Q: Which surface of the target does this nanobody cover?

A: The target is 14-3-3-like protein GF14 iota isoform X1 from Camelina sativa, possibly just one domain of it. The nanobody lies along a helical stretch near the end of the chain, where charged and hydrophobic side chains mingle, and reaches an arginine and a tryptophan on an earlier helical segment. All structures and binding outcomes here are computed, with no experiment behind them.

Q: The target sequence is: MSSSGSDKERETFVYMTKLSEQAERYDEMVETMKKVARVNSELTVEERNRLSVGYKNVIRARRASWKIMSSIKQNEECKGNESNVKHIKGYRQKVEDELANICQDILKPH

The starting nanobody is: QVQLQESGGGLVQAGGSLRLSCAASGSIDYIPSMGWYRQAPGKQREFVAISRKTGIDYAGSVKGRFTISRDNAKNTVYLQMNSLEPEDTAVYYCNVLAHVQFYWGQGTQVTVSA

Predicted structure:
């Protein structure tokens, strides 16, 4: 990469991606790594691997949340707490919608 | 487990129209996204259209010619394809996100002759 204003901006985004990974802030990690891709259309092997790690963690977090909500829903169903079941369904759908938005980034053309 | 059944493909002359359908069945209580992808011979699978709660998106190559729609009561997504061109020839795949898992249909062939 040449040393230009665009290269310095890119270097900052790459560094911030590393910080967010170390801080386990994966939503920010993925968003910052997208900025790296926007500045330059080609990612290095290391950068592609880092983006992959970020997406895996963001997806894992939503799947974990979904499983927790499903377990809680089942317990409330067994208790007959219909109002709570409705609330849990709504919250679980919010998690499902977040996953749909995240995964669109992966499934659409780069 | 979710099963997808695609239909509506076939052979059509350039300038013609086709309507694809994909019905999702199984144990399903919410489908946050349904979409269409396609793969032409010797090419990678590419995005065509997607419908989510937050909106609808199209690939640039089909915008204005293709329309995605959903019937949530039937858990079915449609792709209305107008002004078809030979370069639209591909196997069209339905994609559904349900229970935080992706499901793919088996594909339906669309062939557009000159």
């Amino acid at each position: 990469m040449s040393s230009s204003g665009s290269d310095k901006e890119r270097e900052t985004f790459v560094y911030m991606t590393k910080l967010s990974e170390q801080a386990e802030r994966y939503d920010e990690m993925v968003e910052t790594m997208k900025k790296v891709a926007r500045v330059n259309s080609e990612l290095t092997v290391e950068e592609r691997n880092r983006l992959s790690v970020g997406y895996k963690n963001v997806i894992r977090a939503r799947r974990a949340s979904w499983k927790i909500m499903s377990s809680i829903k089942q317990n409330e169903e067994c208790k007959g707490n219909e109002s709570n079941v409705k609330h849990i369904k709504g919250y679980r759908q919010k998690v499902e919608d977040e996953l749909a938005n995240i995964c669109q980034d992966i499934l659409k053309p780069h | 487990q979710v099963q997808l059944q695609e239909s509506g493909g076939g052979l059509v002359q350039a300038g013609g129209s086709l309507r694809l359908s994909c019905a999702a069945s199984g144990s399903i209580d919410y489908i946050p996204s349904m979409g269409w992808y396609r793969q032409a011979p010797g090419k990678q699978r590419e995005f065509v259209a997607i419908s989510r709660k937050t909106g609808i998106d199209y690939a640039g190559s089909v915008k204005g010619r293709f329309t995605i729609s959903r019937d949530n009561a039937k858990n079915t997504v449609y792709l209305q394809m107008n002004s078809l061109e030979p370069e639209d020839t591909a196997v069209y795949y339905c994609n559904v996100l349900a229970h935080v898992q992706f499901y793919w249909g088996q594909g339906t062939q669309v062939t557009v002759s000159a």

Numbering runs sequentially along each chain, without an antibody scheme, and every swap is in the binder. In CDR2, Thr54 hydrogen-bonds to target Asn101. Does T54H hurt or help binding?

A: Neither, by prediction, so the starting design remains the parent sequence, the one each mutant is built on and compared with. Histidine finds no steady contact, which suggests that the hydrogen bond contributes little.

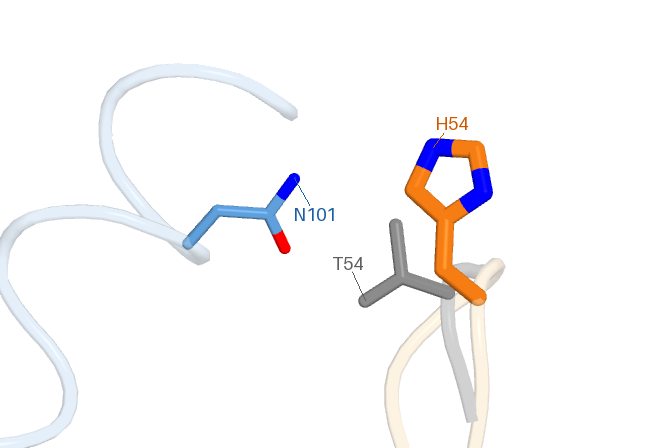
T54H beside target Asn101, with the old side chain gray, the new one orange and target residues blue. Each close-up shows one of several predicted models, with close polar atoms joined by dashes; the text follows the consensus of the predictions, so the two can differ.

Q: Gln101 in the binder's CDR3 grazes target Arg63. Is the Q101E mutant worse at binding than the parent sequence?

A: No, they are predicted to be comparable, and the swap is not kept. Glutamate forms a salt bridge with Arg63, and binder Ile50 meets target Gln104. The cost of drawing charges out of water may cancel the gain.

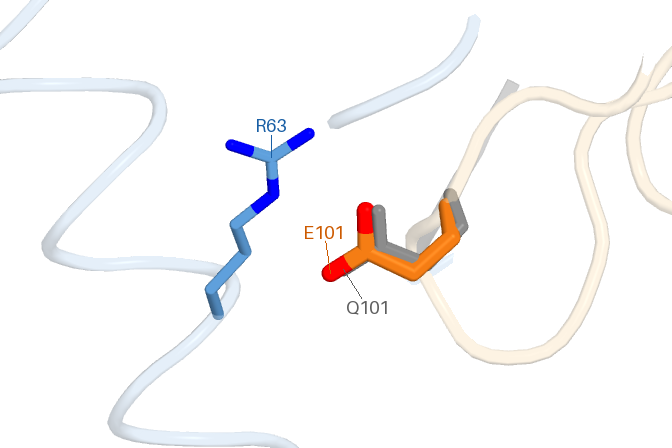
Q101E beside target Arg63.

Q: Binder Pro32, in CDR1, rests on target Glu96, while Phe102, in CDR3, covers target Cys103 and Leu107. Would you expect P32H/F102S to destabilise the complex?

A: Yes, it is likely to be greatly destabilised. No reliable bound arrangement emerges. Losing either the rigid proline or the hydrophobic phenyl ring could be responsible, and this pair cannot separate them.

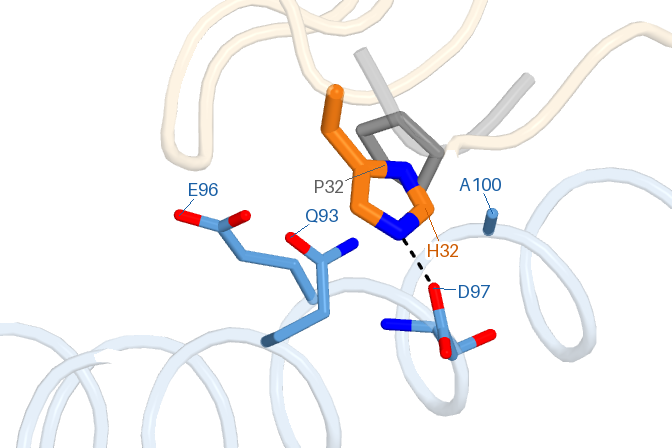
P32H among target Gln93, Glu96, Asp97 and Ala100.

Q: What happens to affinity when F102N alone replaces that ring over target Cys103 and Leu107?

A: Predicted affinity falls sharply, and the binder cannot be placed with confidence. A small polar amide is probably a poor cover for this hydrophobic patch.

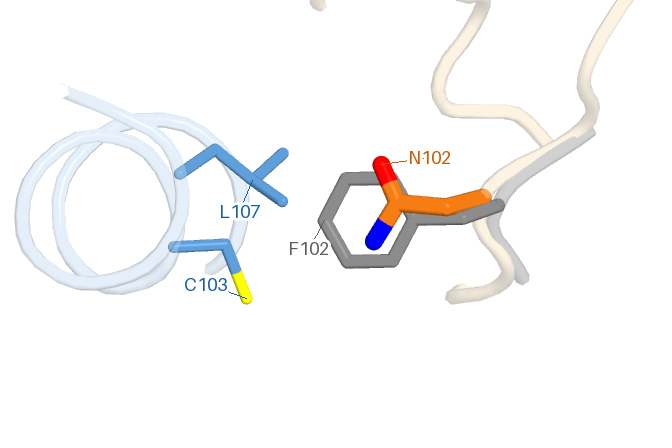
F102N laid onto the parent's pose, with target Cys103 and Leu107.

Q: Tyr30 in the binder's CDR1 lies against target Gln93, Glu96 and Asp97, and hydrogen-bonds to Asp97. Would Y30N/F102A, which also replaces the ring over Cys103 and Leu107, bind any differently from the parent sequence?

A: Yes, far more weakly in the prediction, with no dependable pose. Both aromatic side chains shrink, presumably removing packing at two separate places along the helix.

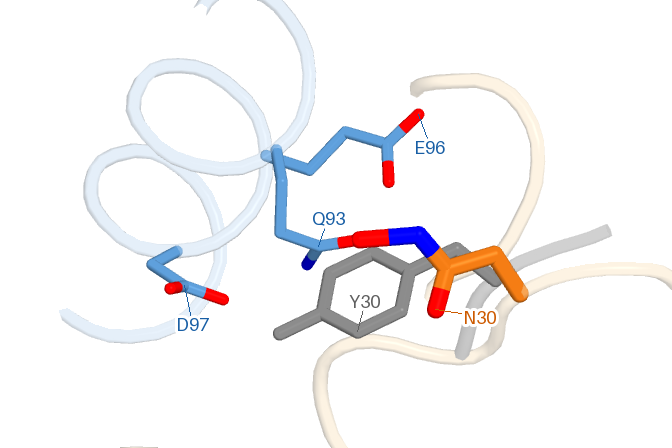
Y30N with target Gln93, Glu96 and Asp97.

Q: Y30E/D57I changes the same tyrosine along with CDR2's Asp57, which hydrogen-bonds to target Gln104 and forms a salt bridge with target Lys108. Can it out-bind the parent sequence?

A: No, it is predicted to fall short. Binder Glu30 only brushes target Arg92, and Ile57 has no steady partner. The binder shifts, gaining some contacts but losing the salt bridge from its Asp29 to Arg92. Glutamate may be unwelcome near the target's acidic Glu96 and Asp97, though either swap could contribute.

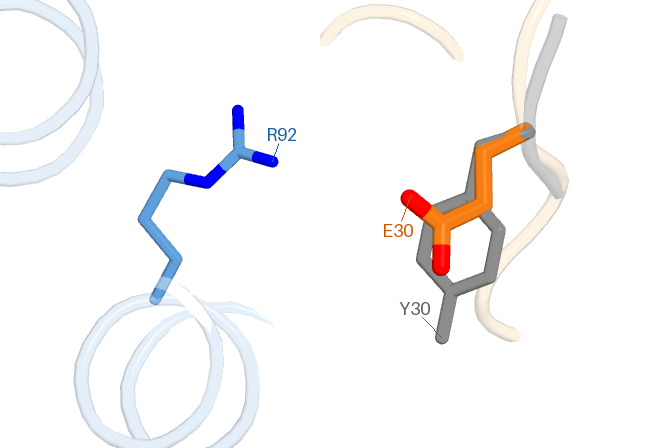
Y30E near target Arg92, with the old binder laid onto the new pose.

Q: His99 in the binder's CDR3 leans on target Trp66. Does H99N hurt or help?

A: It helps predicted binding, and this mutant becomes the parent sequence. Asparagine still leans on Trp66, while binder Lys53 loses its packing against target Asp97. These contacts do not explain the gain.

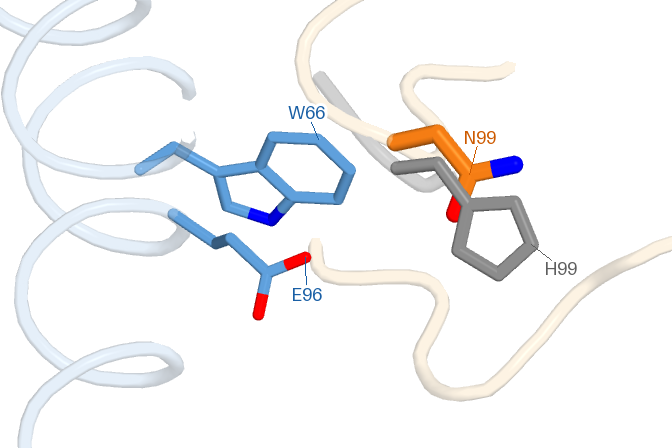
H99N with target Trp66 and Glu96.

Q: Next door, binder Val100 touches target Arg63, Trp66 and Leu99, with a backbone hydrogen bond to Arg63. Is the V100L mutant worse at binding than the new parent sequence?

A: Yes, it is modelled as worse. Leucine keeps those neighbours and adds target Glu96, and binder Lys53 regains target Asp97, but the backbone hydrogen bond disappears. In this setting, fitting the longer side chain may pull the loop out of bonding position.

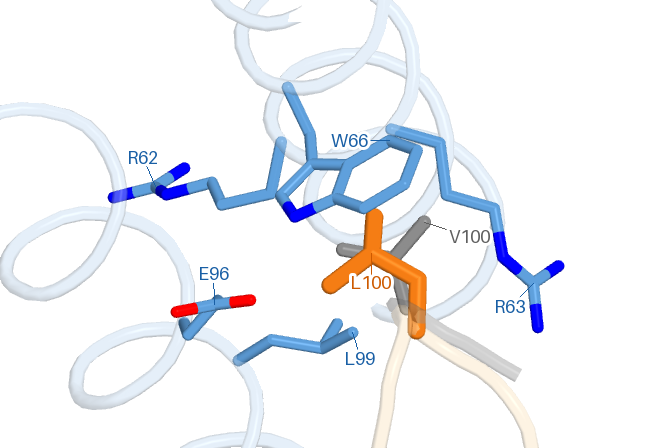
V100L among target Arg63, Trp66, Glu96 and Leu99.

Q: Binder Pro32 now sits against target Glu96 and Ala100, and binder Gln101 still skims Arg63. Would you expect P32R/Q101W to destabilise the complex?

A: Yes, it is likely destabilised. The arginine forms salt bridges with target Glu96 and Asp97, and the tryptophan lies against target Arg63 and Lys67. However, the binder moves, and its Tyr30 loses the hydrogen bond to Asp97 and its hold on Gln93 and Glu96. The new contacts apparently fail to repay that loss.

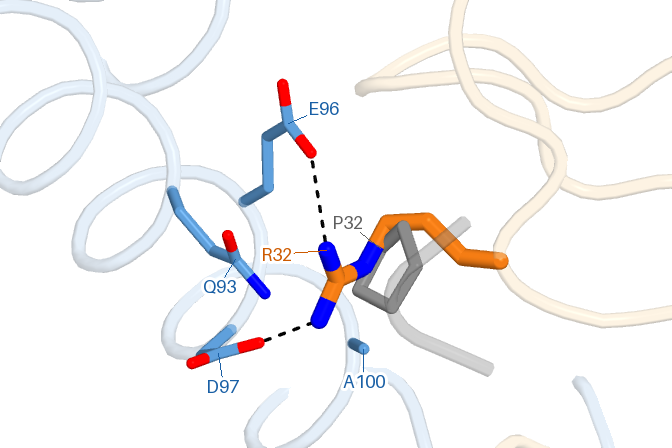
P32R with target Gln93, Glu96, Asp97 and Ala100.

Q: What happens to affinity when Y30T alone replaces the tyrosine spanning target Gln93, Glu96 and Asp97?

A: Computed affinity drops steeply, and no convincing pose remains. Threonine has a hydroxyl too, but is probably too short to span that surface and reach Asp97.

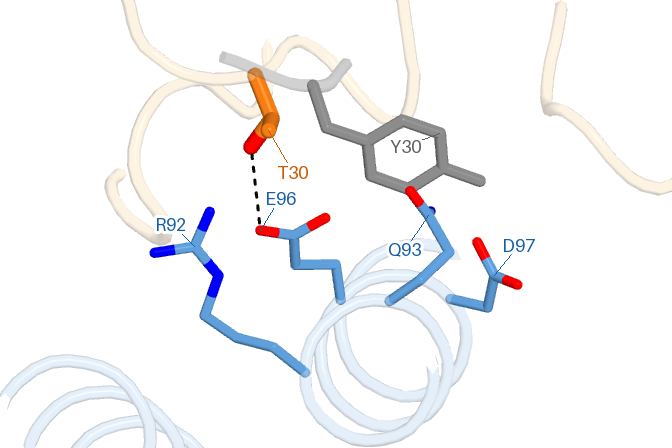
Y30T with target Arg92, Gln93, Glu96 and Asp97.

Q: Y30N/N99K changes that tyrosine and the binder asparagine resting on target Trp66. Would it bind any differently?

A: Yes, it is expected to bind much more weakly. Binder Asn30 hardly reaches target Glu96, and Lys99 holds nothing steadily. The pose shifts, adding contacts around target Leu99, Gln104 and Leu107 but breaking the salt bridge to Arg92. The missing tyrosine is a plausible cause, although the lysine's share is unknown.

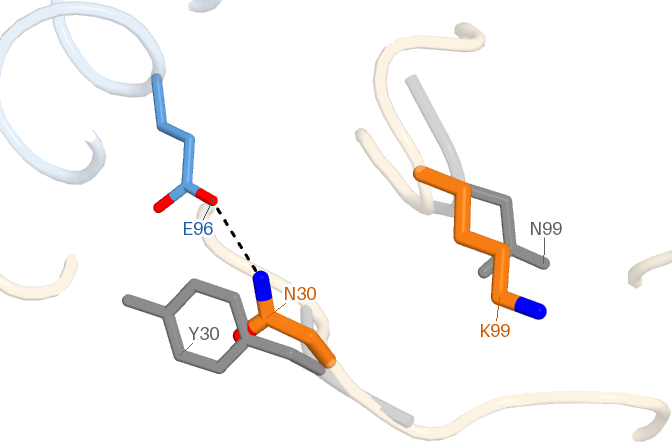
Y30N/N99K with target Glu96, the old binder laid onto the new pose.

Q: Can P32K, replacing the proline against target Glu96 and Ala100, out-bind the parent sequence?

A: No, it falls far short in the prediction, with no trustworthy placement. A positive charge might seem suited to the acidic residues nearby, but proline's compact shape or its restraint on the loop probably matters more.

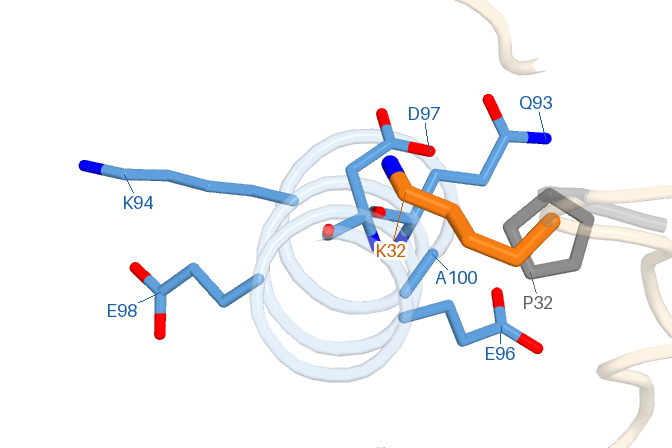
P32K laid onto the parent's pose, near target Gln93, Glu96, Asp97 and Ala100.

Q: Y30H puts a different ring where tyrosine meets target Gln93, Glu96 and Asp97. Does it hurt or help?

A: It hurts predicted binding, though less than threonine does. Histidine keeps the hydrogen bond to Asp97 and lies against Gln93 and Glu96, but no longer packs against Asp97. The smaller ring seems to do only part of tyrosine's job.

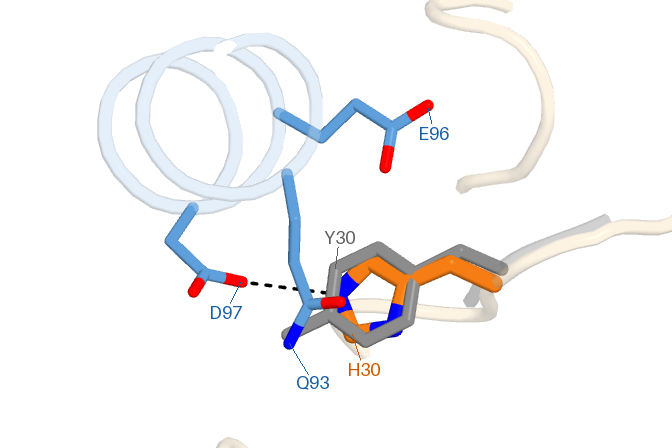
Y30H with target Gln93, Glu96 and Asp97.

Q: Lys53 in the binder's CDR2 makes only glancing contact with target Asp97. Is the K53G mutant worse at binding?

A: No, the two are computed to be comparable, and the parent sequence stands. Glycine makes no lasting contact, so the lysine probably adds little despite the opposite charge nearby.

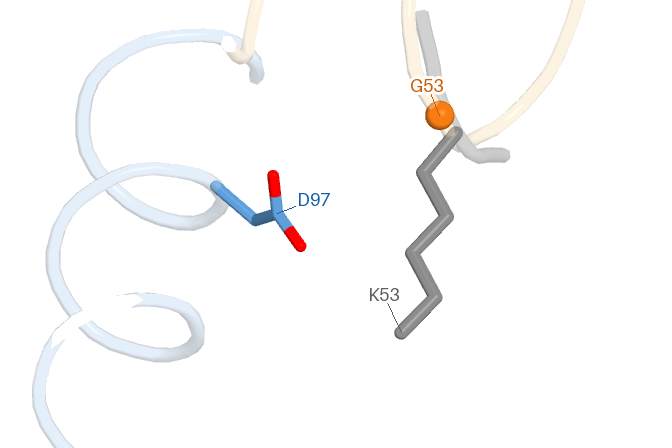
K53G beside target Asp97.

Q: Would you expect P32F, at the proline touching target Glu96 and Ala100, to destabilise the complex?

A: Yes, severe destabilisation is likely, and the binder's position becomes uncertain. Phenylalanine is nonpolar like proline, so excess bulk or a looser backbone is the likelier problem.

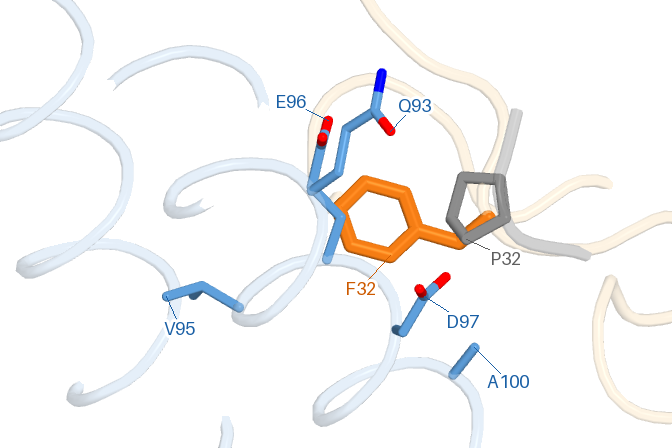
P32F laid onto the parent's pose, near target Gln93, Glu96, Asp97 and Ala100.

Q: Binder Thr54 now only grazes target Asn101, while Leu97 in CDR3 sits on target Leu99 and Ala100. What happens to affinity with T54S/L97F?

A: Predicted affinity rises, and both swaps join H99N in the parent sequence. The serine still grazes Asn101, while the phenylalanine keeps both of leucine's partners and reaches target Cys103. Binder Lys53, Phe102 and Trp104 gain packing against target Asp97, Gln104 and Leu107 respectively, although binder Arg52 and Asn99 lose theirs. Fuller coverage of the hydrophobic patch is a plausible reason, but neither swap is tested alone.

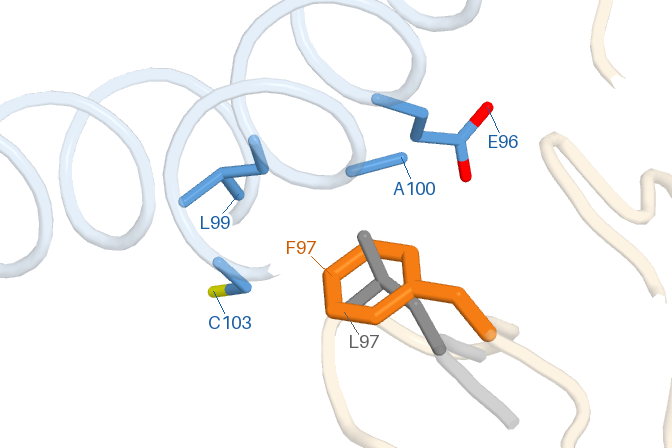
L97F with target Glu96, Leu99, Ala100 and Cys103.

Q: Would S54L, replacing that serine at the fringe of target Asn101, change binding?

A: No, predicted binding is essentially the same, so serine stays. Leucine also just brushes Asn101, consistent with a position that contributes little.

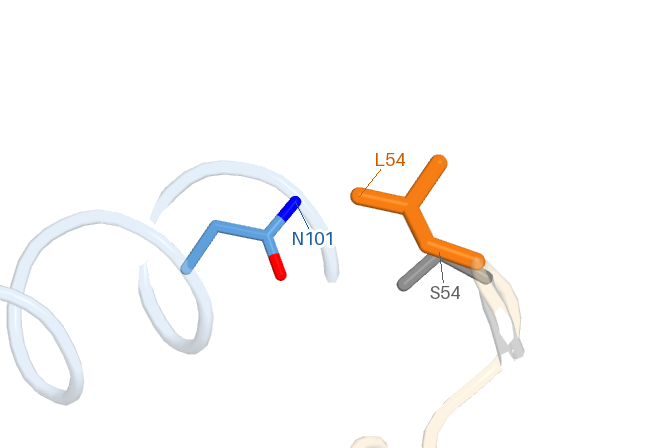
S54L beside target Asn101.

Q: In this parent sequence, binder Pro32 rests on target Glu96. Can P32H on its own out-bind it?

A: No, it is predicted to fall far short, with no credible pose. Histidine is therefore damaging even with binder Phe102 intact, again suggesting a need for a small, rigid residue.

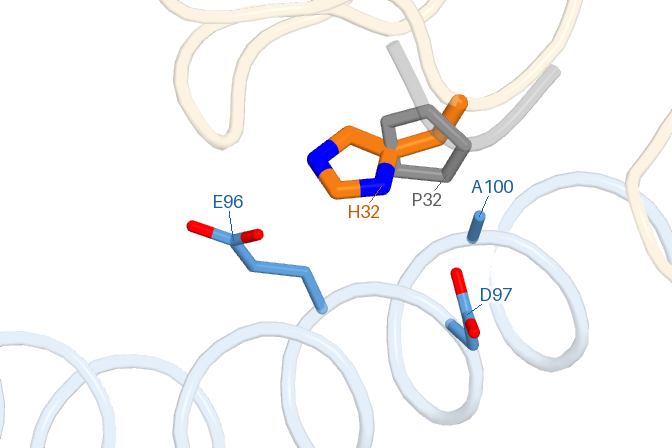
P32H with target Glu96, Asp97 and Ala100.

Q: Binder Val100 now lies against target Trp66 and Leu99, with its backbone hydrogen bond to Arg63. Does V100L hurt or help in this background?

A: It helps predicted binding and is carried forward. This time leucine preserves the hydrogen bond along with both packing contacts, and binder Asp29 gains a salt bridge to target Lys89. The two V100L mutants differ only by T54S/L97F, so that pair may seat the loop in a way that accommodates the longer side chain.

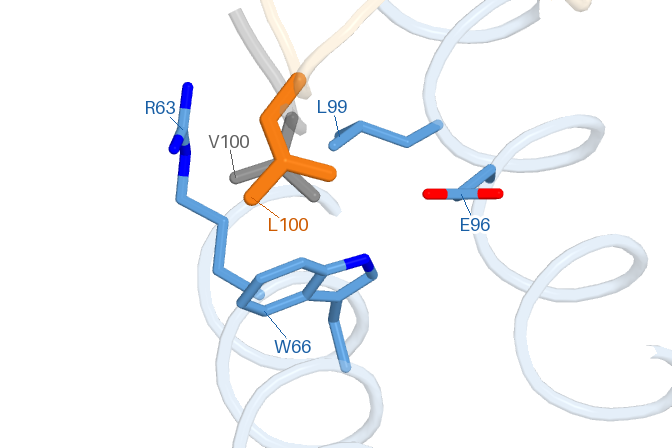
V100L with target Arg63, Trp66, Glu96 and Leu99.

Q: Which design comes out best overall?

A: The T54S/L97F/H99N/V100L mutant, which is predicted to bind far better than the starting nanobody and has a confidently modelled interface.

Its sequence is: QVQLQESGGGLVQAGGSLRLSCAASGSIDYIPSMGWYRQAPGKQREFVAISRKSGIDYAGSVKGRFTISRDNAKNTVYLQMNSLEPEDTAVYYCNVFANLQFYWGQGTQVTVSA

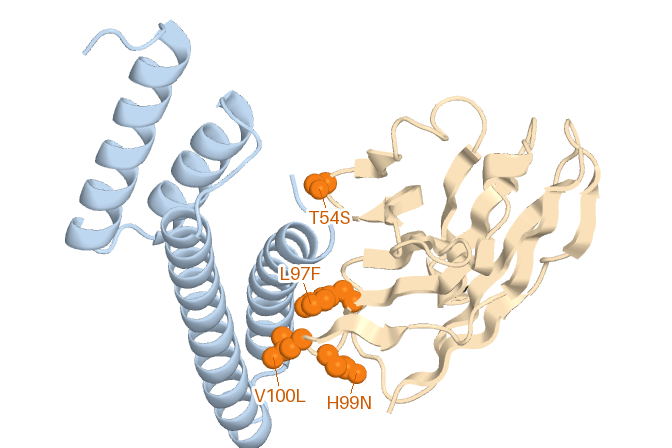
The whole final complex, with the target pale blue, the binder pale orange and side chains that differ from the start as orange spheres.

Q: What does this target want from a binder?

A: The predictions favor aromatic cover over the target's Leu99, Ala100, Cys103 and Leu107, supplied by binder Phe97 and Phe102, with framework Tyr37 and Trp104 also against Leu107. In CDR1, they favor Tyr30 lying across target Gln93, Glu96 and Asp97 and hydrogen-bonding to the last, with compact Pro32 nearby. In CDR3, they prefer asparagine at 99 and an aliphatic residue at 100 that meets target Trp66 and Leu99 while preserving the backbone bond to Arg63. Whether leucine beats valine there depends on the rest of the binder.

Binder Asp29 pairs with target Lys89 and Arg92, and binder Arg52 hydrogen-bonds to Asn101, though neither is tested by a swap. Binder positions 53, 54 and 101 tolerate the single swaps tried without predicted benefit. The predictions argue against shrinking Tyr30 or Phe102, putting a bulky residue in place of Pro32, or adding salt bridges at the expense of existing packing.